How does a binder grip a surface that mixes acidic, basic and oily side chains with exposed backbone? That is the problem posed by this site on a DinB-like domain-containing protein from Acidobacteriota, where helices lie beside a loop. Burying polar groups costs them their contact with water, so the binder, here a nanobody, must offer something in return.

Target sequence: MLLFSIEFKWRRDVSEAAYIADELREIHEGNAWHGPSLREALDGITAEQAAARAIESAHSIWEIVGHITGWENVFSLRLEGTQTKAPDEDFPPVHKVSEEDWKQALAELDGTHARLLKVIASLSDAKLDEMIAGTGYSVRYLLHGIVRHHVYHAGQIVLLRKALLSEEPAGD

Starting nanobody: QVQLVESGGGLVQAGGSLRLSCAASGSDKSFYLWGWYRQAPGKQRELVAAITSRGNIGYADSVKGRFTLSRDNAKNTVYLQMNSLKPEDTAVYYCNVDSGGDYWGQGTQVTVSS

A model of the two together, with the target as the first chain:
């Protein structure tokens, strides 16, 4: 039976790193298999909504965006062969709630995403089994972890968005 | 448009020190990554040390403990302090900034004699 052999044949023509980069692109930018992409989940969110604690014991959408951005920078450095510590602030606090600062945060998220995709696309398949210094895991392990990390946080943002959009303003 | 001006390269004996500087100008945009790559003759370019916009610093395994990257925000400059230099550190060192596009300095030669 050969129906799945066509699919496997096409996958053999694309490097593993390029395949993972395409998955990450879809998860961030659109057409993600799992549901709303990160960009779709963030679309139309105002600075006030992003900063709000829709769930008291959870991070805000803005804090989650800052978390993803900070880790994307670290992932890029680690994939380029450096020993790089985790971010000092895992979820950076929001200092000023303004639409200008929120647009800046979204631009930073997209910029670090673009850099990370470029770094991943530059990896040869031979590099995937190399260990990342100071971490105890391989390049391949990190790449799959990055994909899961983005889906995990996209799910959180979708849930927080639903909580915020179901809220009603104060009555008369 | 970012312009990068590198300085501080030269010839030094093994065990010596050099300090590289990279001053950025020509743009008010923030960066995502700012640091140093190096390329020795016949070898691929490698990342030596870089700092992210959030202040995380990564060092190549071969230089960790000997090189220190720092940034002066007032001067819009990054520095690479290179101590305990070895002949294998001989390379052209390039400053790189990613701020939505890659910008490269012209390179500065570091030569470490035995």
């Amino acid at each position: 039976m050969l129906l799945f052999s066509i699919e496997f044949k096409w996958r053999r023509d694309v490097s593993e790193a390029a395949y993972i980069a395409d998955e990450l692109r879809e998860i961030h930018e659109g057409n993600a298999w799992h549901g709303p992409s990160l960009r779709e989940a963030l679309d139309g969110i105002t600075a006030e909504q992003a900063a709000a604690r829709a769930i008291e014991s959870a991070h805000s959408i803005w804090e989650i965006v800052g978390h993803i951005t900070g880790w994307e920078n670290v992932f890029s450095l680690r994939l380029e062969g450096t020993q790089t510590k985790a971010p000092d602030e895992d979820f950076p606090p929001v200092h000023k709630v303004s639409e200008e600062d929120w647009k800046q945060a979204l631009a930073e998220l997209d910029g670090t995403h673009a850099r990370l995709l470029k770094v991943i696309a530059s990896l040869s398949d031979a590099k995937l089994d190399e260990m990342i210094a100071g971490t105890g895991y391989s390049v391949r392990y990190l790449l799959h972890g990055i994909v899961r990390h983005h889906v995990y946080h996209a799910g959180q943002i979708v849930l927080l968005r639903k909580a915020l959009l179901s809220e009603e303003p104060a009555g008369d | 448009q970012v312009q990068l001006v590198e300085s501080g390269g030269g010839l030094v004996q093994a065990g010596g020190s050099l300090r590289l500087s990279c001053a950025a100008s020509g743009s008010d945009k923030s960066f995502y990554l700012w640091g140093w790559y190096r390329q020795a003759p016949g070898k691929q370019r490698e990342l030596v040390a870089a700092i992210t916009s959030r202040g995380n610093i990564g060092y190549a395994d071969s230089v960790k403990g000997r090189f220190t990257l720092s940034r002066d925000n007032a001067k819009n400059t990054v520095y690479l302090q290179m101590n305990s230099l070895k002949p294998e550190d001989t390379a052209v060192y390039y400053c790189n900034v990613d701020s939505g596009g890659d910008y490269w300095g012209q390179g500065t030669q570091v030569t470490v004699s035995s």

The target's helices present Asn73, Leu77, Glu80, Glu108, Arg115 and Lys118, and its loop runs from Gly81 to Pro87. Nanobody numbering is sequential along the chain. Every structure and change in binding described here is computed, not measured. Each trial is compared with the baseline, the best design so far.

## Trial 1: S53M

The binder's Ser53, in CDR2, hydrogen-bonds to the target's Asn73 and Glu108. Is the S53M variant predicted to be a stronger binder than the baseline, or a weaker one?

Prediction: A stronger binder, and the swap is kept. Met53 gives up both hydrogen bonds and rests against Glu108. Its longer side chain may bury enough surface to repay the loss.

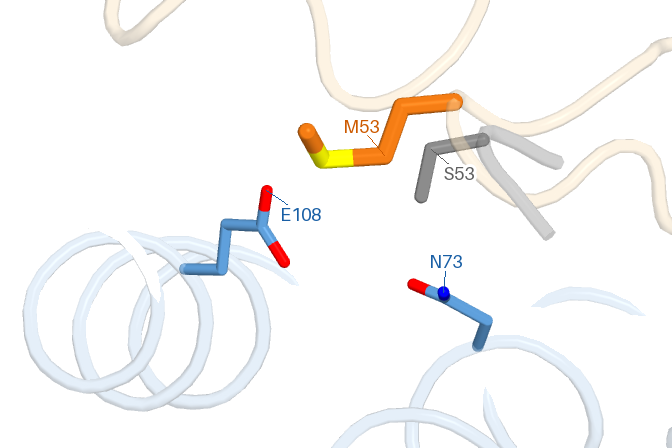
S53M beside target Asn73 and Glu108, with the old side chain gray, the new one orange and target residues blue. In every panel, a dashed line is a polar contact in that particular model; the text counts only contacts that most of the models share.

## Trial 2: R54N

Arg54 in CDR2 forms a salt bridge with target Glu108, touches Thr69 and hydrogen-bonds to the Gly66 backbone. Does R54N raise, lower or preserve predicted binding?

Prediction: It lowers it sharply, and the nanobody cannot be placed reliably. Asparagine is shorter and neutral, so it probably cannot replace what arginine supplies in this baseline.

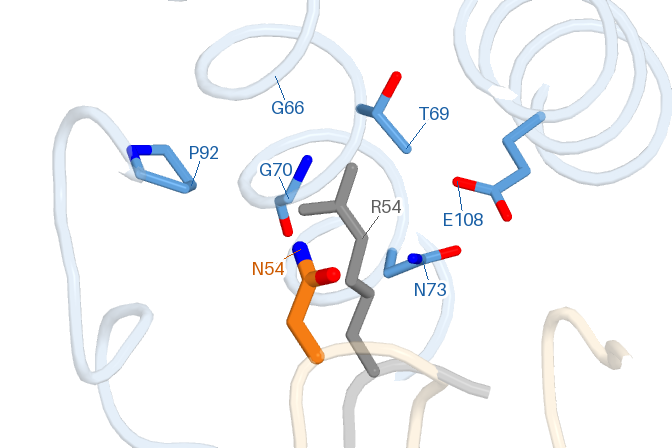
R54N with target Gly66, Thr69 and Glu108.

## Trial 3: S30P

Ser30 in CDR1 makes no lasting contact with the target. True or false: with S30P, the modelled nanobody no longer binds as well as the baseline?

Prediction: False; it binds better, and Pro30 is carried forward. Proline makes no lasting contact either, so contacts do not explain the gain. Its ring might restrict the loop to a useful shape.

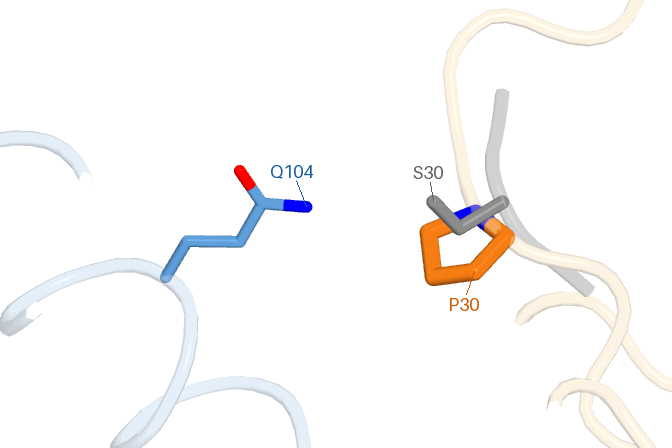
S30P with target Gln104.

## Trial 4: R54Q, Y59H and D102Q

The binder's Arg54 and Asp102 form salt bridges with target Glu108 and Lys118, respectively, while its Tyr59 pairs backbone to backbone with target Gln83. Where does a variant with R54Q, Y59H and D102Q stand in predicted binding?

Prediction: Far behind the baseline, with no dependable binding arrangement. Removing two charge pairs is a plausible cause, but this trial cannot divide the blame.

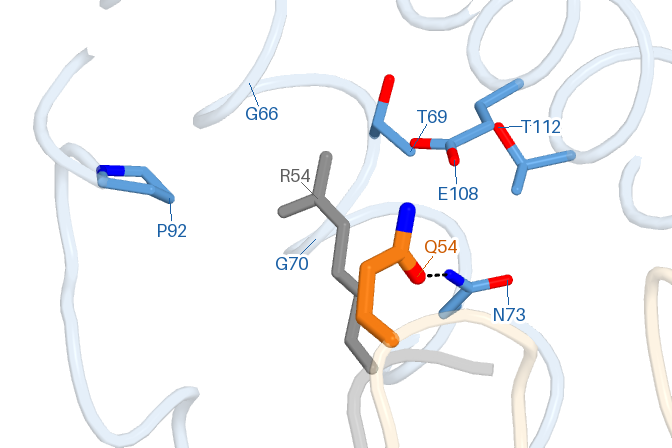
R54Q with target Gly66, Thr69 and Glu108.

## Trial 5: M53S

The binder's Met53 lies against target Glu108. Does restoring serine with M53S damage predicted binding?

Prediction: It does, so methionine stays. Ser53 hydrogen-bonds to Glu108, binder Ala50 meets target Leu77, and binder Asp102 pairs with target Arg115. As in the first trial, methionine's packing seems worth more than serine's polar contacts.

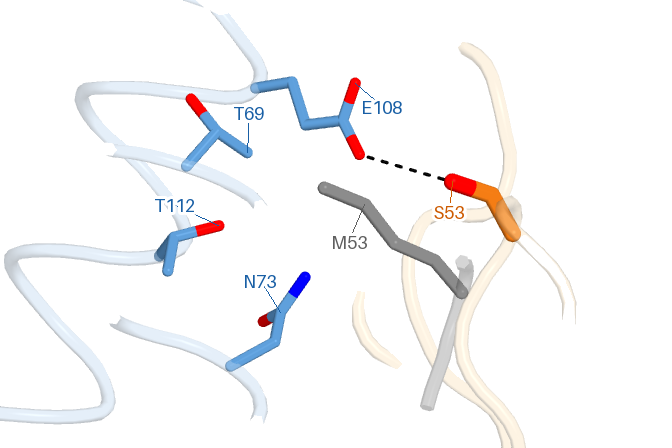
M53S with target Asn73 and Glu108.

## Trial 6: R54N

With Pro30 now present, the binder's Arg54 still reaches target Gly66, Thr69 and Glu108. Should R54N give a stronger or a weaker binder in the model?

Prediction: A much weaker one. Asn54 finds a hydrogen bond to target Asn73, which apparently falls short of replacing the salt bridge and arginine's other contacts here.

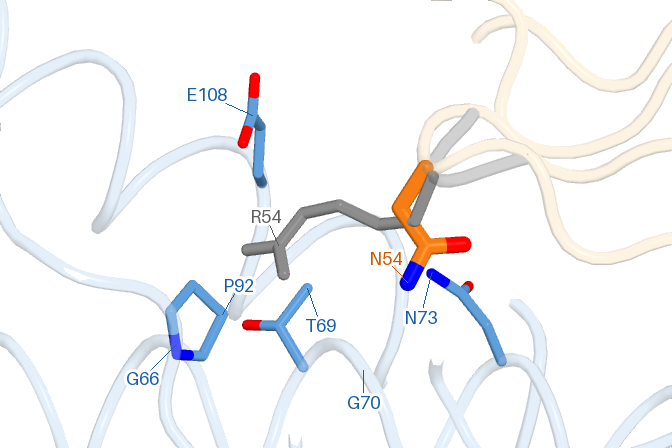
R54N with target Gly66, Asn73 and Glu108.

## Trial 7: R54H

R54H puts an imidazole ring where the binder's arginine pairs with target Glu108. Does it raise, lower or preserve computed binding?

Prediction: It lowers it greatly, leaving the complex uncertain. Histidine is shorter and mostly uncharged at neutral pH, so it likely loses the same salt bridge.

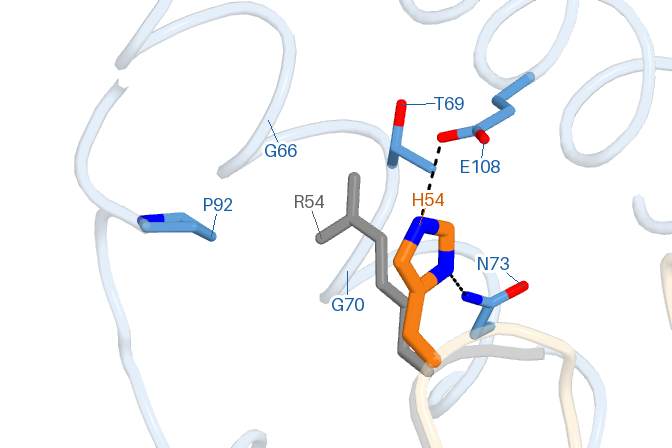
R54H with target Thr69, Asn73 and Glu108.

## Trial 8: D102Y

Asp102 in CDR3 makes a salt bridge with target Lys118. True or false: D102Y leaves predicted binding below the baseline's?

Prediction: True, far below, and no convincing complex emerges. Tyrosine removes a negative charge beside a basic patch and adds bulk; either could be responsible.

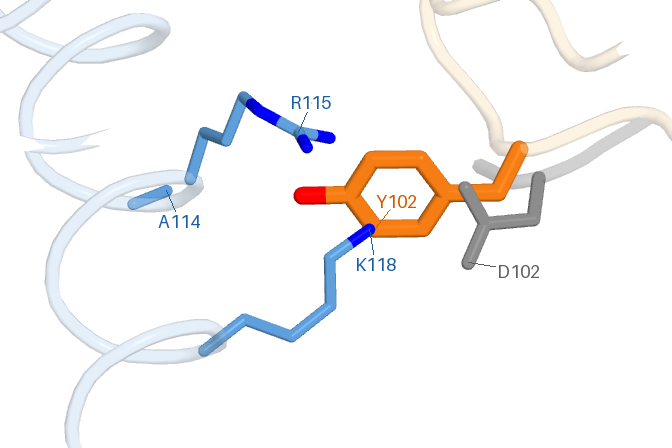
D102Y laid onto the earlier design's pose, with target Ala114, Arg115 and Lys118.

## Trial 9: T52K

Thr52 in CDR2 sits against target Asn73 and Leu77. Where does T52K stand relative to the baseline in modelled binding?

Prediction: Far behind, without a trustworthy placement. A long, charged lysine probably fits poorly where compact threonine meets a partly nonpolar helix surface.

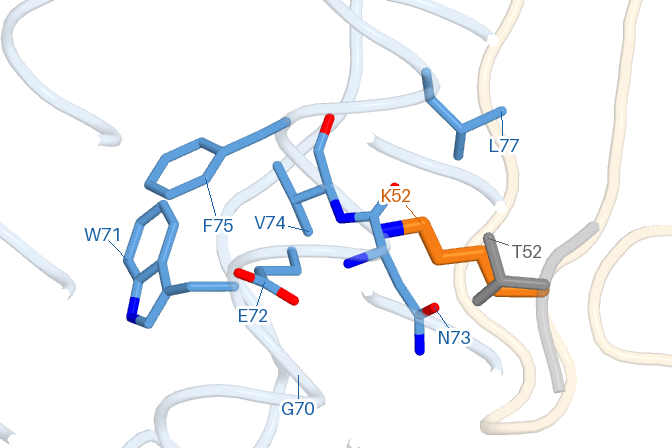
T52K laid onto the earlier design's pose, with target Asn73, Val74 and Leu77.

## Trial 10: Y32S, T52I and N56L

The binder's Tyr32 touches target Gly111, its Thr52 touches Asn73 and Leu77, and its Asn56 touches Val74. Do Y32S, T52I and N56L together damage predicted binding?

Prediction: They do, severely, and the binding mode becomes unclear. Losing an aromatic ring while making two polar positions oily may spoil the fit, though no swap is isolated here.

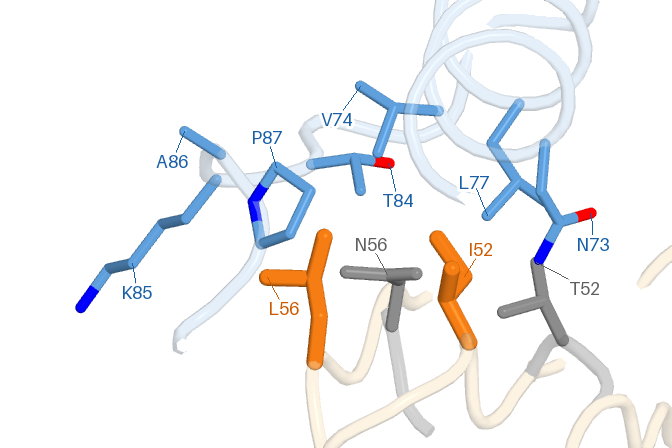
N56L and T52I with target Asn73, Val74 and Leu77.

## Trial 11: N56L

Asn56 in CDR2 leans on target Val74, next to the target's loop. Is N56L alone expected to make a stronger binder or a weaker one?

Prediction: A far weaker one, with no reliable docking position. Leucine might seem suited to valine, but its side chain cannot hydrogen-bond. Asn56 bonds to the backbone of target Lys85 and Ala86 in the starting design, suggesting that polarity matters here.

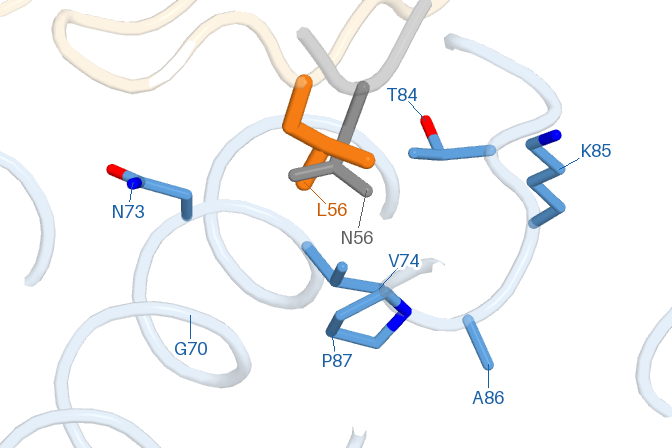
N56L with target Val74, Thr84, Lys85 and Ala86.

## Trial 12: Y32M

Tyr32 in CDR1 covers target Gly111. Does Y32M raise, lower or preserve predicted binding?

Prediction: It lowers it. Met32 still touches Gly111, so the contacts alone give no explanation. A flat ring may cover the helix at a glycine better than a flexible chain does.

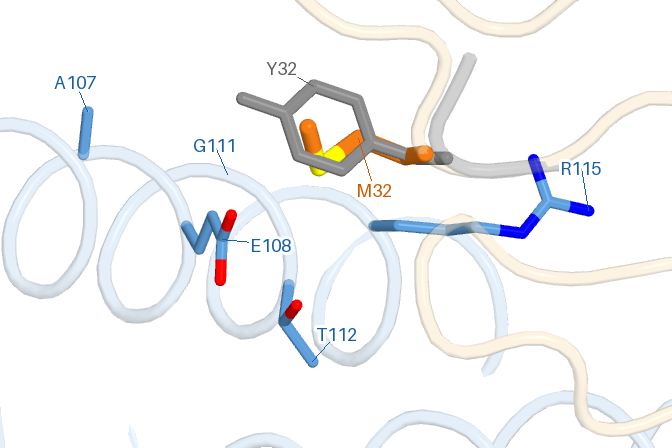
Y32M with target Ala107, Glu108 and Gly111.

## Trial 13: Y59R

The backbone of Tyr59 in CDR2 hydrogen-bonds to that of target Gln83. True or false: with Y59R, the nanobody is expected to bind less well than the baseline?

Prediction: True, it binds less well. The backbone bond survives, leaving the loss unexplained by contacts. Tyrosine may help support the nanobody's own structure.

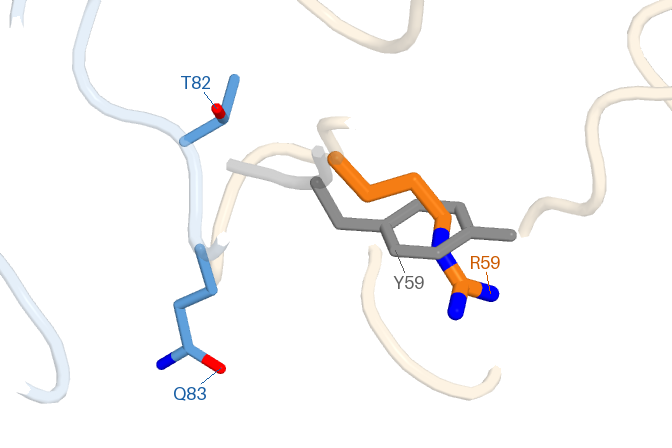
Y59R with target Thr82 and Gln83.

## Trial 14: G58S

Gly58 in CDR2 only brushes target Leu77, Thr82, Gln83 and Thr84. Where does G58S stand in predicted binding?

Prediction: Far behind the baseline, and its position on the target is unresolved. There may be no room for even a small side chain, or the backbone may need glycine's freedom.

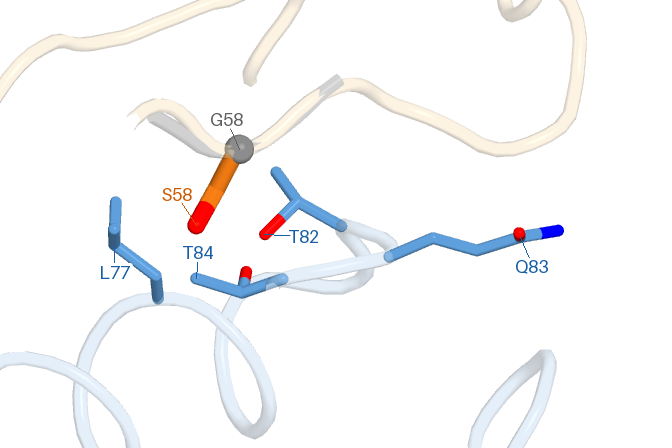
G58S laid onto the earlier design's pose, with target Leu77, Thr82, Gln83 and Thr84.

## Trial 15: I57T

Ile57 in CDR2 makes glancing contact with target Leu77, Gln83, Thr84 and Lys85. Does I57T damage computed binding?

Prediction: It does, badly. Thr57 keeps those light contacts, and binder Asp61 gains packing against target Gln83, so the interface offers no clear cause. Isoleucine's nonpolar bulk perhaps helps shape CDR2.

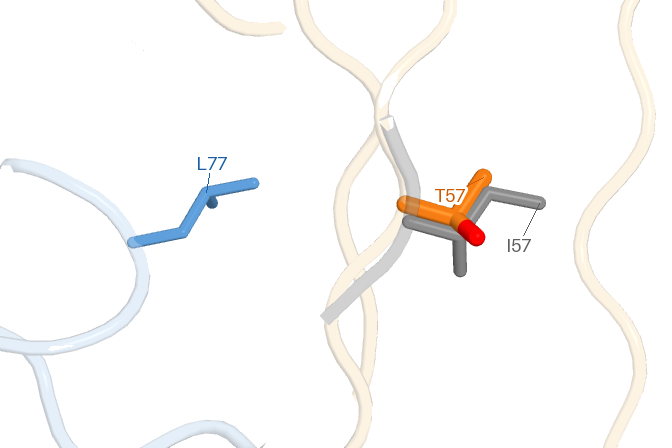
I57T with target Leu77.

## Trial 16: L33F

Leu33 in CDR1 rests against target Arg115. Which better describes the modelled L33F variant: a stronger binder than the baseline, or a weaker one?

Prediction: A much stronger binder, and the new baseline. Phe33 also meets Arg115, and an aromatic face may suit that flat, positively charged group better.

Neighboring contacts shift too. Binder Pro30 reaches target Gln104, and binder Tyr32 moves from target Gly111 to Ala107 and Glu108. The binder's Thr52 leaves target Leu77, and its Arg54 loses the bond to target Gly66.

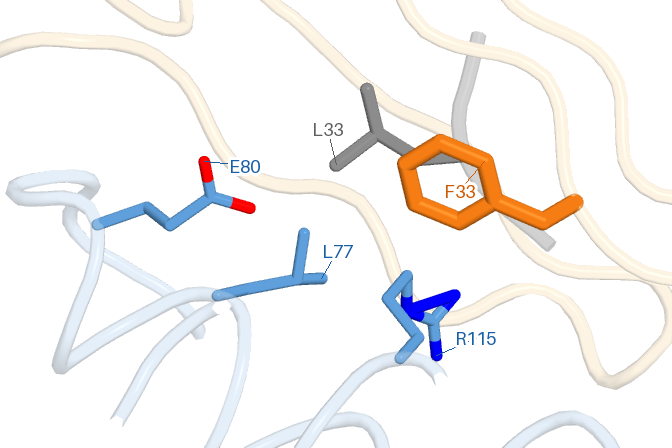
L33F with target Leu77, Glu80 and Arg115.

## Trial 17: M53S, R54N and G101D

The binder's Met53 and Arg54 both lie against target Glu108, with Arg54 also forming the salt bridge and touching target Thr69. Gly101 in CDR3 has no stable target contact. Do M53S, R54N and G101D together raise, lower or preserve predicted binding?

Prediction: They raise it, and all three are kept. Ser53 hydrogen-bonds to target Asn73 and Glu108, while Asn54 nestles against target Gly70 and Asn73, bonding to Asn73 and the Gly70 backbone. Asp101 finds no stable partner.

Binder Tyr32, Tyr37 and Thr52 regain contacts with target Gly111, Arg115 and Leu77, respectively. Binder Pro30 and Asp61 lose packing, and binder Asn56 loses a bond to target Asn73.

M53S and R54N each hurt alone in earlier baselines. The two small residues may fit best together, or benefit from Phe33 or the added charge of Asp101; no variant separates these possibilities.

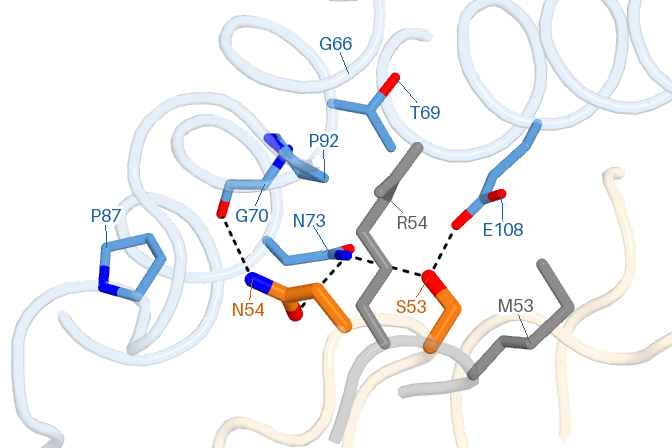
R54N and M53S with target Gly70, Asn73 and Glu108.

## Trial 18: F33L, S53L and I57L

The binder's Phe33 meets target Arg115, its Ser53 bonds to Asn73 and Glu108, and its Ile57 backbone bonds to Thr84. True or false: F33L, S53L and I57L together weaken predicted binding?

Prediction: True, and the baseline stays. Leu33 still meets Arg115, Leu53 rests on Glu108 without hydrogen bonds, and Leu57 only grazes the target. Binder Tyr32 and Tyr37 lose packing, while binder Asp61 and Lys64 gain it at target Gln83. Losing Phe33 likely contributes, given trial 16, but the effects are not separated.

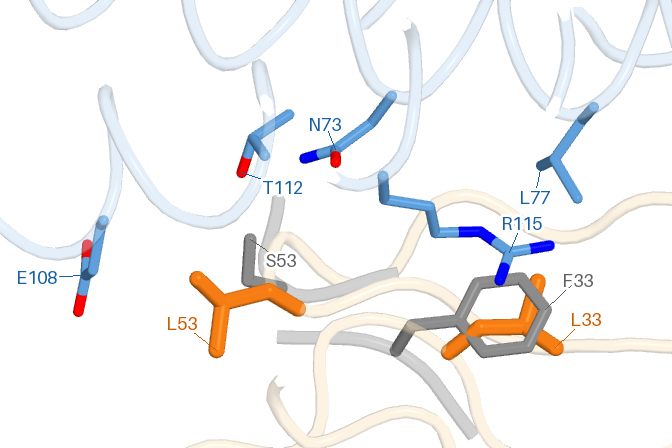
S53L and F33L with target Asn73, Glu108 and Arg115.

## What does this target want from a binder?

The best design comes from trial 17. It carries S30P, L33F, R54N and G101D, and is predicted to bind far better than the start, with a confidently modelled interface.

Final nanobody: QVQLVESGGGLVQAGGSLRLSCAASGSDKPFYFWGWYRQAPGKQRELVAAITSNGNIGYADSVKGRFTLSRDNAKNTVYLQMNSLKPEDTAVYYCNVDSGDDYWGQGTQVTVSS

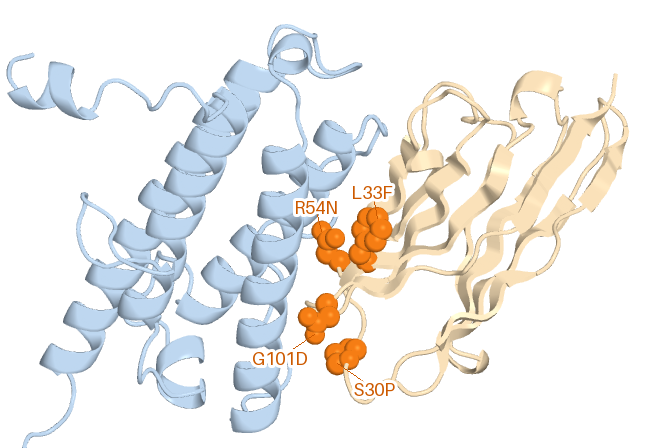
The final complex, with the target pale blue, the binder pale orange and side chains that differ from the start as orange spheres.

The predictions favor aromatic rings in CDR1, with Phe33 against target Arg115 and Tyr32 over target Ala107, Glu108 and Gly111, plus proline at binder position 30. They also favor acidic partners for target Arg115 and Lys118, supplied by binder Asp98 and Asp102, although Asp98 is never varied.

In CDR2, they favor compact Thr52 and polar Asn56, followed by Ile57, Gly58 and Tyr59 along the target's loop. Binder positions 53 and 54 appear to depend on context: methionine and arginine are preferred in single swaps, yet the best design uses serine and asparagine to hydrogen-bond around target Asn73.

The predictions argue against lysine at binder position 52, leucine at 56, tyrosine at 102, and replacing Arg54 on its own. They also discourage treating the binder's Ile57 and Gly58 as free to change merely because their contacts look light.